# Substitutions in an antibody Fv against the GfsA carrier domain

The target was the carrier domain of polyketide synthase GfsA from Streptomyces halstedii.

Target sequence: QELLDFVCEHTAAVLGHSGAGMVDPGRGFLEAGVDSLAAVELRNRIGGVLGIRLSATLVFDYPSPVLLAGHIGEQL

Starting Fv, with VH and VL each numbered sequentially: VH: QVQLVQSGAEVKKPGASVKVSCKASGYTFTSRYINWVRQAPGQGLEWMGDIDPEDGDTQYDKKFQGRVTMTRDTSISTAYMELSRLRSDDTAVYYCARPLGRTRGARVLFVWGQGTTVTVSS VL: DIQMTQSPSFLSASVGDRVTITCRASQGISNNLAWYQQKPEKAPKRLIYAADVLASGVPSRFSGSGSGTEFTLTISSLQPEDFATYYCQQHQSFPITFGQGTKLEIK

Predicted starting complex, target first:
Amino acid sequence: QELLDFVCEHTAAVLGHSGAGMVDPGRGFLEAGVDSLAAVELRNRIGGVLGIRLSATLVFDYPSPVLLAGHIGEQL
Amino acid sequence: QVQLVQSGAEVKKPGASVKVSCKASGYTFTSRYINWVRQAPGQGLEWMGDIDPEDGDTQYDKKFQGRVTMTRDTSISTAYMELSRLRSDDTAVYYCARPLGRTRGARVLFVWGQGTTVTVSS
Amino acid sequence: DIQMTQSPSFLSASVGDRVTITCRASQGISNNLAWYQQKPEKAPKRLIYAADVLASGVPSRFSGSGSGTEFTLTISSLQPEDFATYYCQQHQSFPITFGQGTKLEIK
Repeated sequence: QELLDFVCEHTAAVLGHSGAGMVDPGRGFLEAGVDSLAAVELRNRIGGVLGIRLSATLVFDYPSPVLLAGHIGEQL
Repeated sequence: QVQLVQSGAEVKKPGASVKVSCKASGYTFTSRYINWVRQAPGQGLEWMGDIDPEDGDTQYDKKFQGRVTMTRDTSISTAYMELSRLRSDDTAVYYCARPLGRTRGARVLFVWGQGTTVTVSS
Repeated sequence: DIQMTQSPSFLSASVGDRVTITCRASQGISNNLAWYQQKPEKAPKRLIYAADVLASGVPSRFSGSGSGTEFTLTISSLQPEDFATYYCQQHQSFPITFGQGTKLEIK
């Protein structure tokens, strides 16, 4: 799905990975190494590209790429 | 299989109008703005404007204001761009493209149509 | 309007070279910069957006960097299929504007 790829692309970028293929969509962000600063960055970057404001607790409320993409899909 | 499929090539005389179509599939047509971008032969990309397919609201780059009209038909998931009073320098490939986000503030163009060549010659 | 200026306009390089293309914005655009690749008679293809986010399916030899007004696209080891024209696009504000393009030729 476009949204899942989009979330994985940003997750890879925030983690310094070479691309979205390095991101396990079902794995928790915390388990994958997204700390609190990276989580804020992830939220801000995703919101900026989509042209929307996202919850400050987004990554905690939807703690994996699959869950986050699902939430964004409902919001759109 | 999100895609934008455009109408075929057009040959027009100066002073005429052209209407290019862009049919969306694989997503909810009204959920994303449709942007139009053109490219003259050997030249760069030029944004022309966008339309909100939900309510038909448009914005146009000032270069095209007064000559361009963007519309849509939600019943067939199709956006249209019409350019009037054609000149030879309107010869270009015309693309439709859409972002990923729902709001007008989403400006990265994720999906592009294949392009429609419009040739304006006497 | 935000003007985007690319340099160089033309670039000739050999397979295996490291290639850098730059894009300058006339005012600050934070990280709101995308790069597109366009091959002859094809629609532009999204490579990078938000300055450094690589699109899915794009080879990892492509990378982006920069913020504010100066941005770069780097191809770490040029391949024959990278022959194309590259465009930057700011996504900070309307009207959407593109750089004039950089045509990359393989020696």

All structures and binding outcomes here were predicted by computation, and none came from an assay.

Mutant 1. VH Arg102→Trp changed a CDR-H3 residue that lay against target Leu76 and hydrogen-bonded to its backbone. The substitution was predicted to enhance affinity, and this mutant became the template, the best design so far. Trp102 gave up the hydrogen bond but reached target Ile52, Ile72 and Gln75 as well as Leu76. The indole probably suited this largely nonpolar patch better than a charged group did.

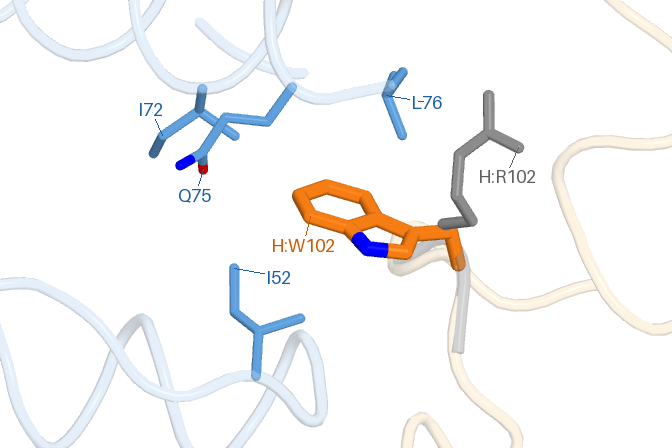
VH Arg102→Trp, with the old side chain in gray, the new one in orange, and target Ile52, Ile72, Gln75 and Leu76 in blue. Only one of the repeated predictions is pictured each time, with dashes for its possible hydrogen bonds; the text follows the consensus of the predictions, so the two can differ.

Mutant 2. VH Gly105→Leu replaced a CDR-H3 glycine that only grazed target Gly48 and Gly51. Predicted affinity increased over the template, and the substitution was carried forward. Leu105 rested on target Gly51, plausibly covering backbone left exposed by the absence of a side chain there.

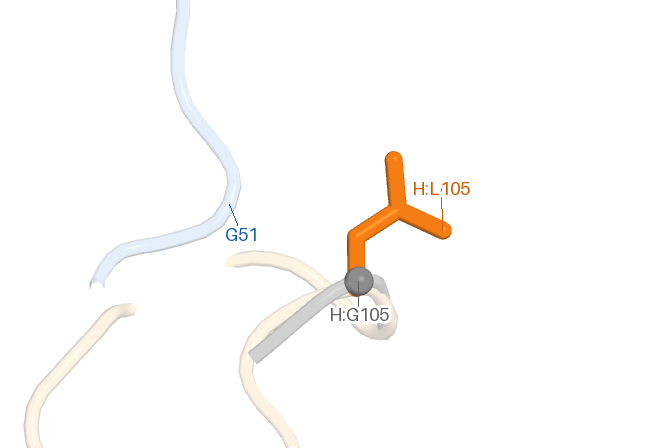
VH Gly105→Leu beside target Gly51.

Mutant 3. VL Asn31→Tyr altered a CDR-L1 residue in marginal contact with target Arg45. In the model it appeared to compromise binding slightly, and the template stood. Tyr31 lay along Arg45 and hydrogen-bonded to the backbone of target Asn44, but VL Ser56 lost its packing against target Glu9, which may have offset those gains.

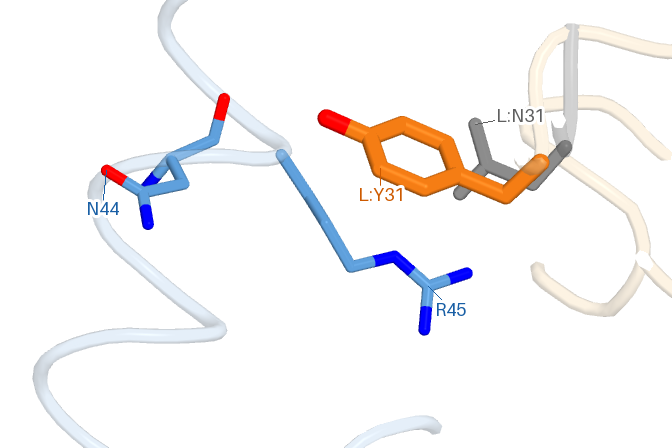
VL Asn31→Tyr beside target Asn44 and Arg45.

Mutant 4. VH Leu105→Lys was combined with VL Asn31→Tyr, Asn32→Lys and Asp52→Asn. VH Leu105 had rested on target Gly51. In VL, Asn31 had grazed target Arg45, Asn32 had no persistent contact, and Asp52 in CDR-L2 had formed a salt bridge with Arg45. The mutant showed a computed gain in affinity and became the template. Tyr31 packed against Arg45, while Lys105 and Asn52 only brushed the target and Lys32 found no steady partner. The contacts did not explain the gain, and no single substitution could be credited, but the salt bridge was evidently dispensable in this combination.

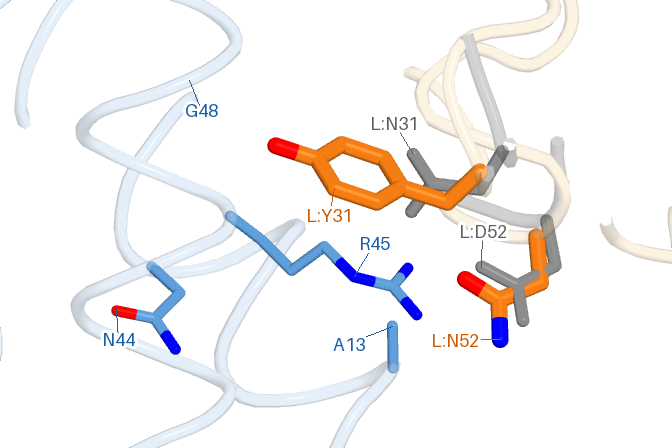
VL Asp52→Asn and Asn31→Tyr with target Ala13, Asn44, Arg45 and Gly48.

Mutant 5. VH Trp102→Arg reverted the tryptophan, which in this template touched target Ile72 and Leu76. The substitution was predicted to be neutral for affinity, and Trp102 stayed. Arg102 recovered its packing and backbone hydrogen bond at Leu76, and VL Tyr31 gained a hydrogen bond to the backbone of target Asn44. Tryptophan covered less of the patch here than in mutant 1, perhaps explaining why arginine could now match it.

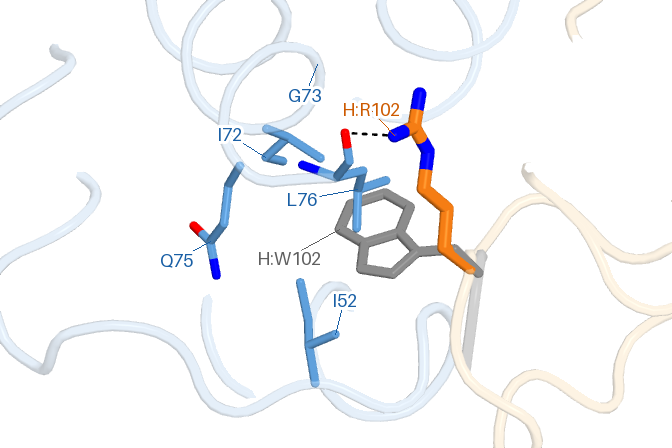
VH Trp102→Arg with target Ile52, Ile72, Gln75 and Leu76.

Mutant 6. VH Ala106→Ser and Arg107→Lys accompanied the VL reversions Tyr31→Asn and Lys32→Asn. Both VH residues had lightly touched the target around Val49, VL Tyr31 had packed against target Arg45, and VL Lys32 had no steady partner. Modelled affinity decreased relative to the template, which was retained. Ser106 hydrogen-bonded to the Val49 backbone and touched target Leu50, but Asn31 hardly reached Arg45. Among other shifts, VL Val53 lost contact with target Ala13. Removal of the tyrosine may have contributed, although this mutant did not isolate it.

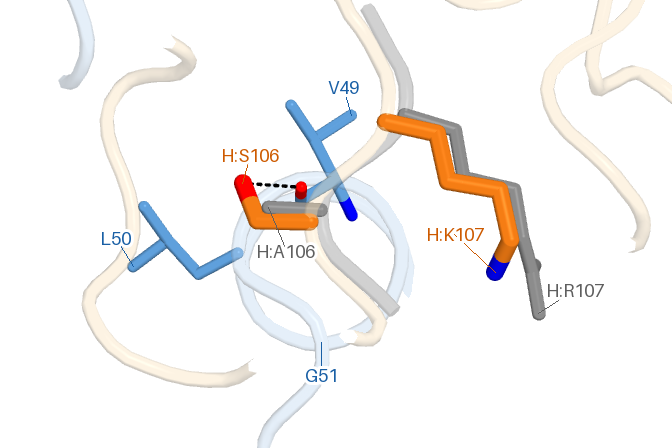
VH Ala106→Ser and Arg107→Lys with target Val49, Leu50 and Gly51.

Mutant 7. VL Val53→His changed a CDR-L2 residue seated against Glu9, His10 and Ala13 on a target helix. The prediction indicated severely compromised binding, and the mutant was dropped. The complex could not be modelled with confidence, so no new contacts were assigned. The larger, more polar imidazole probably fitted poorly where the compact valine had sat.

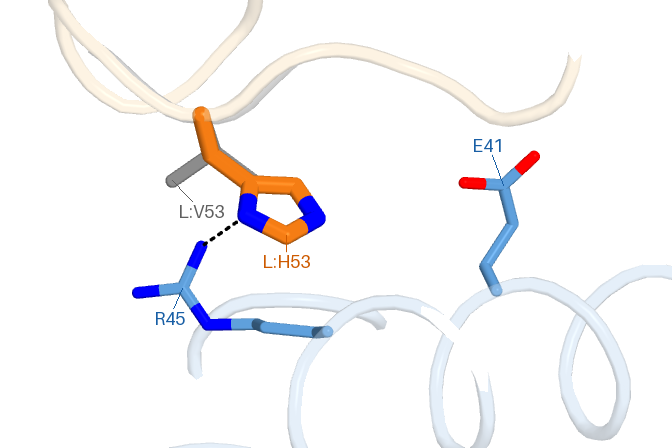
VL Val53→His with target Glu41 and Arg45, the old binder overlaid on the new pose.

Mutant 8. VL Tyr31→Asn, this time alone, removed the ring that lay against target Arg45. The mutant showed a large predicted loss in affinity, and Tyr31 was kept. No reliable binding geometry emerged. Given mutant 3, the value of tyrosine seemed to depend on its surroundings: it may have mattered once VL Asp52 no longer held Arg45. The milder loss in mutant 6 also suggested that accompanying substitutions altered the cost of removing it.

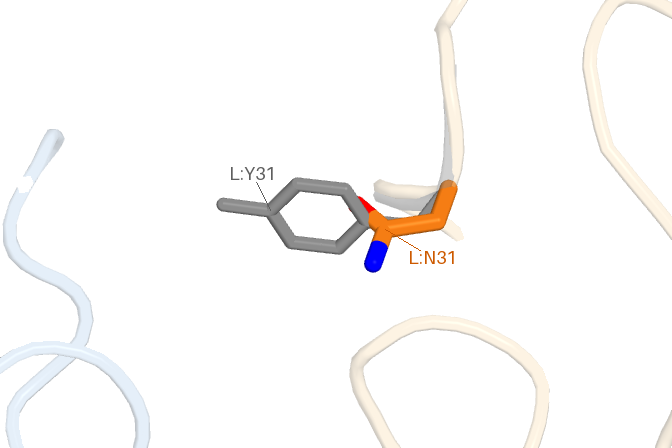
VL Tyr31→Asn, with the old binder overlaid on the new pose.

Mutant 9. VL Val53→Tyr put an aromatic ring in place of the valine that touched target Glu9, His10 and Ala13. The substitution was predicted to reduce affinity sharply and was not adopted. The placement of the Fv was again uncertain. Together with the histidine result, this suggested too little room for a ring against the helix.

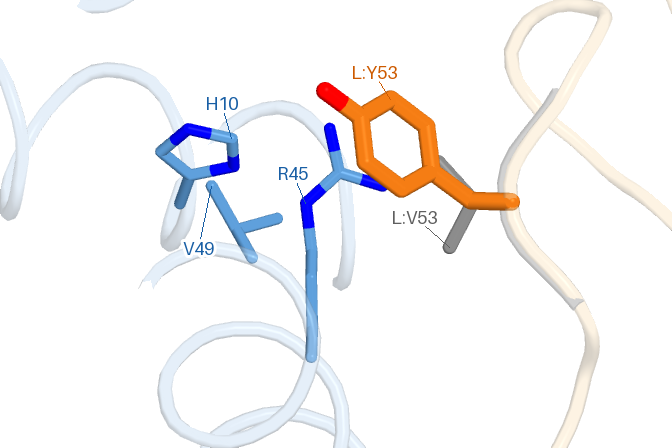
VL Val53→Tyr with target His10, Arg45 and Val49, the old binder overlaid on the new pose.

Mutant 10. VH Asp52→Asn and Glu54→Lys, both in CDR-H2, were combined with VH Trp102→Arg and VL Lys32→Asn. Of the old residues, only Trp102 had steady contacts, with target Ile72 and Leu76. Computed affinity was roughly maintained, and the template was unchanged. Arg102 again packed and hydrogen-bonded at Leu76, while the other new residues made no lasting contact. Their charge changes were probably tolerated because they lay outside the contact surface.

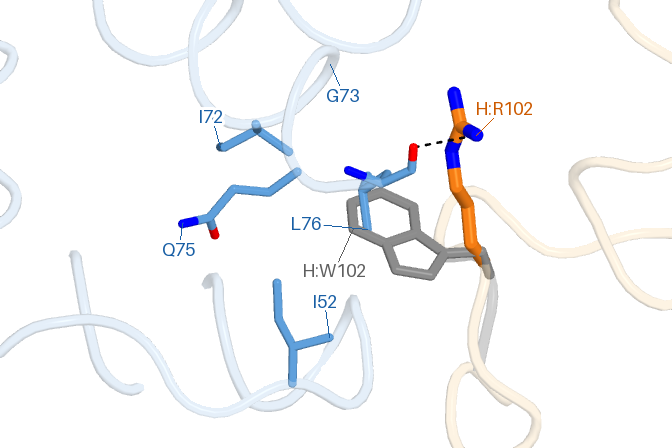
VH Trp102→Arg in mutant 10, with target Ile52, Ile72, Gln75 and Leu76.

Mutant 11. VH Gly101→Trp added a large side chain at a CDR-H3 position that had just brushed target Leu50. In the model it appeared to weaken binding greatly, so Gly101 remained. Trp101 contacted target Leu3, Leu50, Ile52, Ile72 and Leu76. However, VH Thr103 lost its hold on target Gly51, hydrogen-bonding to the Leu50 backbone instead, and VH Phe110 lost target Val49. The added bulk probably displaced the loop at a cost that the new hydrophobic contacts did not repay.

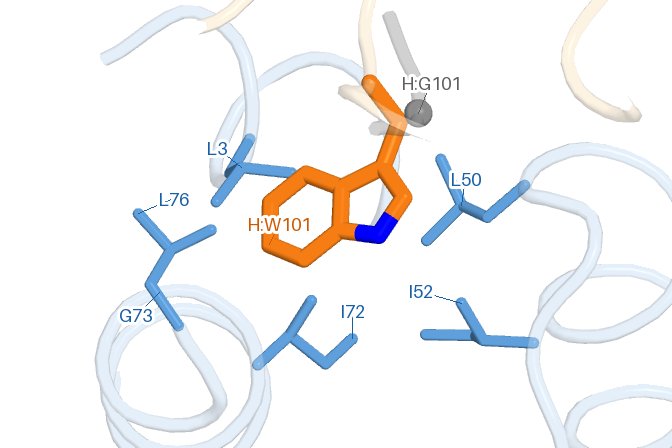
VH Gly101→Trp with target Leu3, Leu50, Ile52, Ile72 and Leu76.

Mutant 12. VH Asp52→Asn alone neutralized a CDR-H2 residue with no persistent target contact. The mutant showed approximate parity with the template in predicted affinity and was not carried forward. Asn52 likewise found no partner, and although VH Ser31 now touched target Leu76, the charge at VH position 52 seemed to matter little.

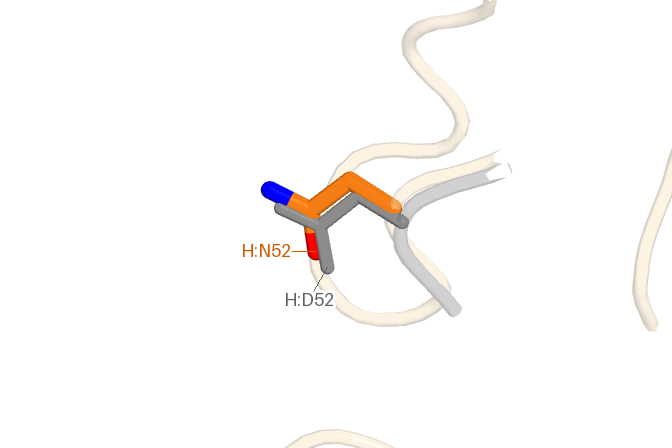
Close-up of VH Asp52→Asn.

Mutant 13. VH Gly101→Val and Thr103→Trp were joined by VL Ala50→Thr and Ala55→Trp. In VH, Gly101 had grazed target Leu50, and Thr103 had packed against target Gly51 and hydrogen-bonded to its backbone. In VL, the Ala50 backbone had hydrogen-bonded to target Arg45, and Ala55 had skimmed target Glu9. Predicted affinity decreased steeply, and the template was retained. Val101 touched Leu50, and Trp103 covered target Val49 to Gly51 without the hydrogen bond. Thr50 kept its bond and added target His10, while Trp55 still scarcely reached Glu9. Although other contacts formed, VH Leu100 came away from target Glu2, Leu3 and Leu50. That was a likely source of the loss, but it could not be traced to one substitution.

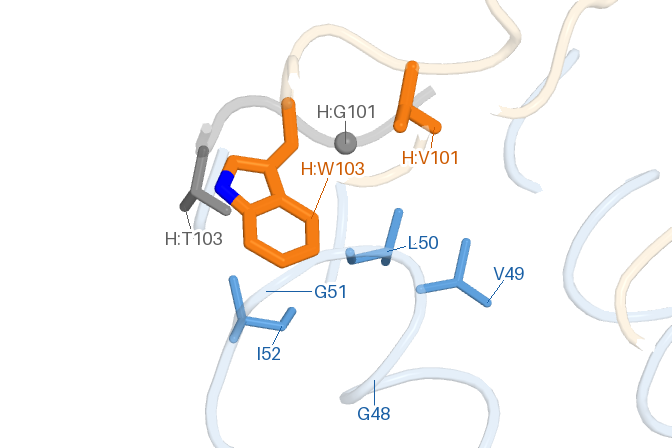
VH Thr103→Trp and Gly101→Val with target Gly48, Val49, Leu50, Gly51 and Ile52.

Mutant 14. VH Trp102→Ile and Ala106→Phe were combined with VL Tyr31→Glu and Tyr49→Arg. In VH, Trp102 had touched target Ile72 and Leu76, and Ala106 had skimmed target Val49 to Gly51. In VL, Tyr31 had lain against target Arg45, while framework Tyr49 had contacted target Phe6, Glu9, His10 and Val49 and hydrogen-bonded to Glu9. The substitutions were predicted to reduce affinity greatly and were discarded. The Fv took a different pose, with Ile102 on target Leu15, His17 and Gly33, and Phe106 on target Gly16. Glu31 had no steady partner, and Arg49 sat near the like charge of Arg45. Losing both tyrosines may have undone the original arrangement, though their effects were not separated from the rest.

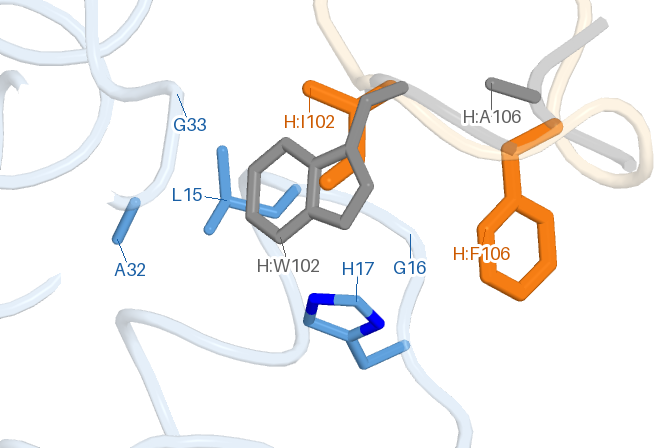
VH Trp102→Ile and Ala106→Phe with target Leu15, Gly16, His17, Ala32 and Gly33, the old binder overlaid on the new pose.

Mutant 15. VL Leu54→Lys changed a CDR-L2 residue in faint contact with target Glu9, Ser18 and Gly19. It appeared neutral for modelled binding, and the template stood. Lys54 hydrogen-bonded to the Ser18 backbone, and VH Arg32 gained contact with target Leu76. A hydrogen bond at the rim, where water competes, probably added little.

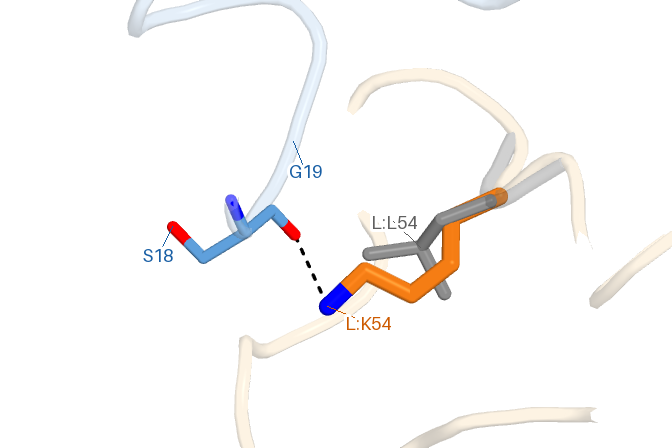
VL Leu54→Lys beside target Ser18 and Gly19.

The best design overall was mutant 4, which differed from the start by VH Arg102→Trp and Gly105→Lys and by VL Asn31→Tyr, Asn32→Lys and Asp52→Asn. It was predicted to bind far better than the starting Fv, and its interface was modelled with confidence.

Final Fv: VH: QVQLVQSGAEVKKPGASVKVSCKASGYTFTSRYINWVRQAPGQGLEWMGDIDPEDGDTQYDKKFQGRVTMTRDTSISTAYMELSRLRSDDTAVYYCARPLGWTRKARVLFVWGQGTTVTVSS VL: DIQMTQSPSFLSASVGDRVTITCRASQGISYKLAWYQQKPEKAPKRLIYAANVLASGVPSRFSGSGSGTEFTLTISSLQPEDFATYYCQQHQSFPITFGQGTKLEIK

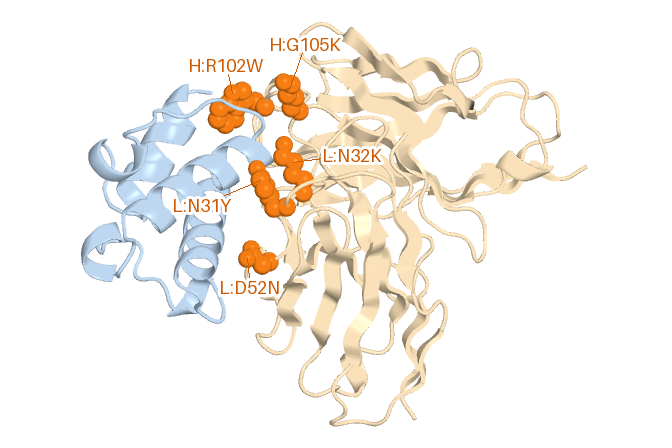
The final complex, with the target in pale blue, the Fv in pale orange and the side chains that differ from the start as orange spheres.

The predictions favored a binder that covered the target's nonpolar surface with CDR-H3: VH Leu100 on Leu3, Phe6 and Leu50, VH Phe110 on Phe6 and Val49, and VH Trp102 on Ile72 and Leu76, where arginine served about as well in the final template. Polar contacts bordered this surface. VH Arg98 paired with target Glu2, VH Thr103 hydrogen-bonded to the target Gly51 backbone, and VL Arg46, Tyr49 and Ser56 converged on target Glu9. In VL, the models also favored a compact valine at position 53 and, alongside the other final substitutions, a tyrosine at position 31 against target Arg45, which the VL Ala50 backbone also held.

The predictions disfavored rings at VL position 53, tryptophan at VH position 101, and combinations that crowded CDR-H3 or replaced both VL Tyr31 and Tyr49. The charge changes tried in CDR-H2 and at VL position 54 made little difference, and added contacts did not reliably improve predicted binding when they displaced existing ones.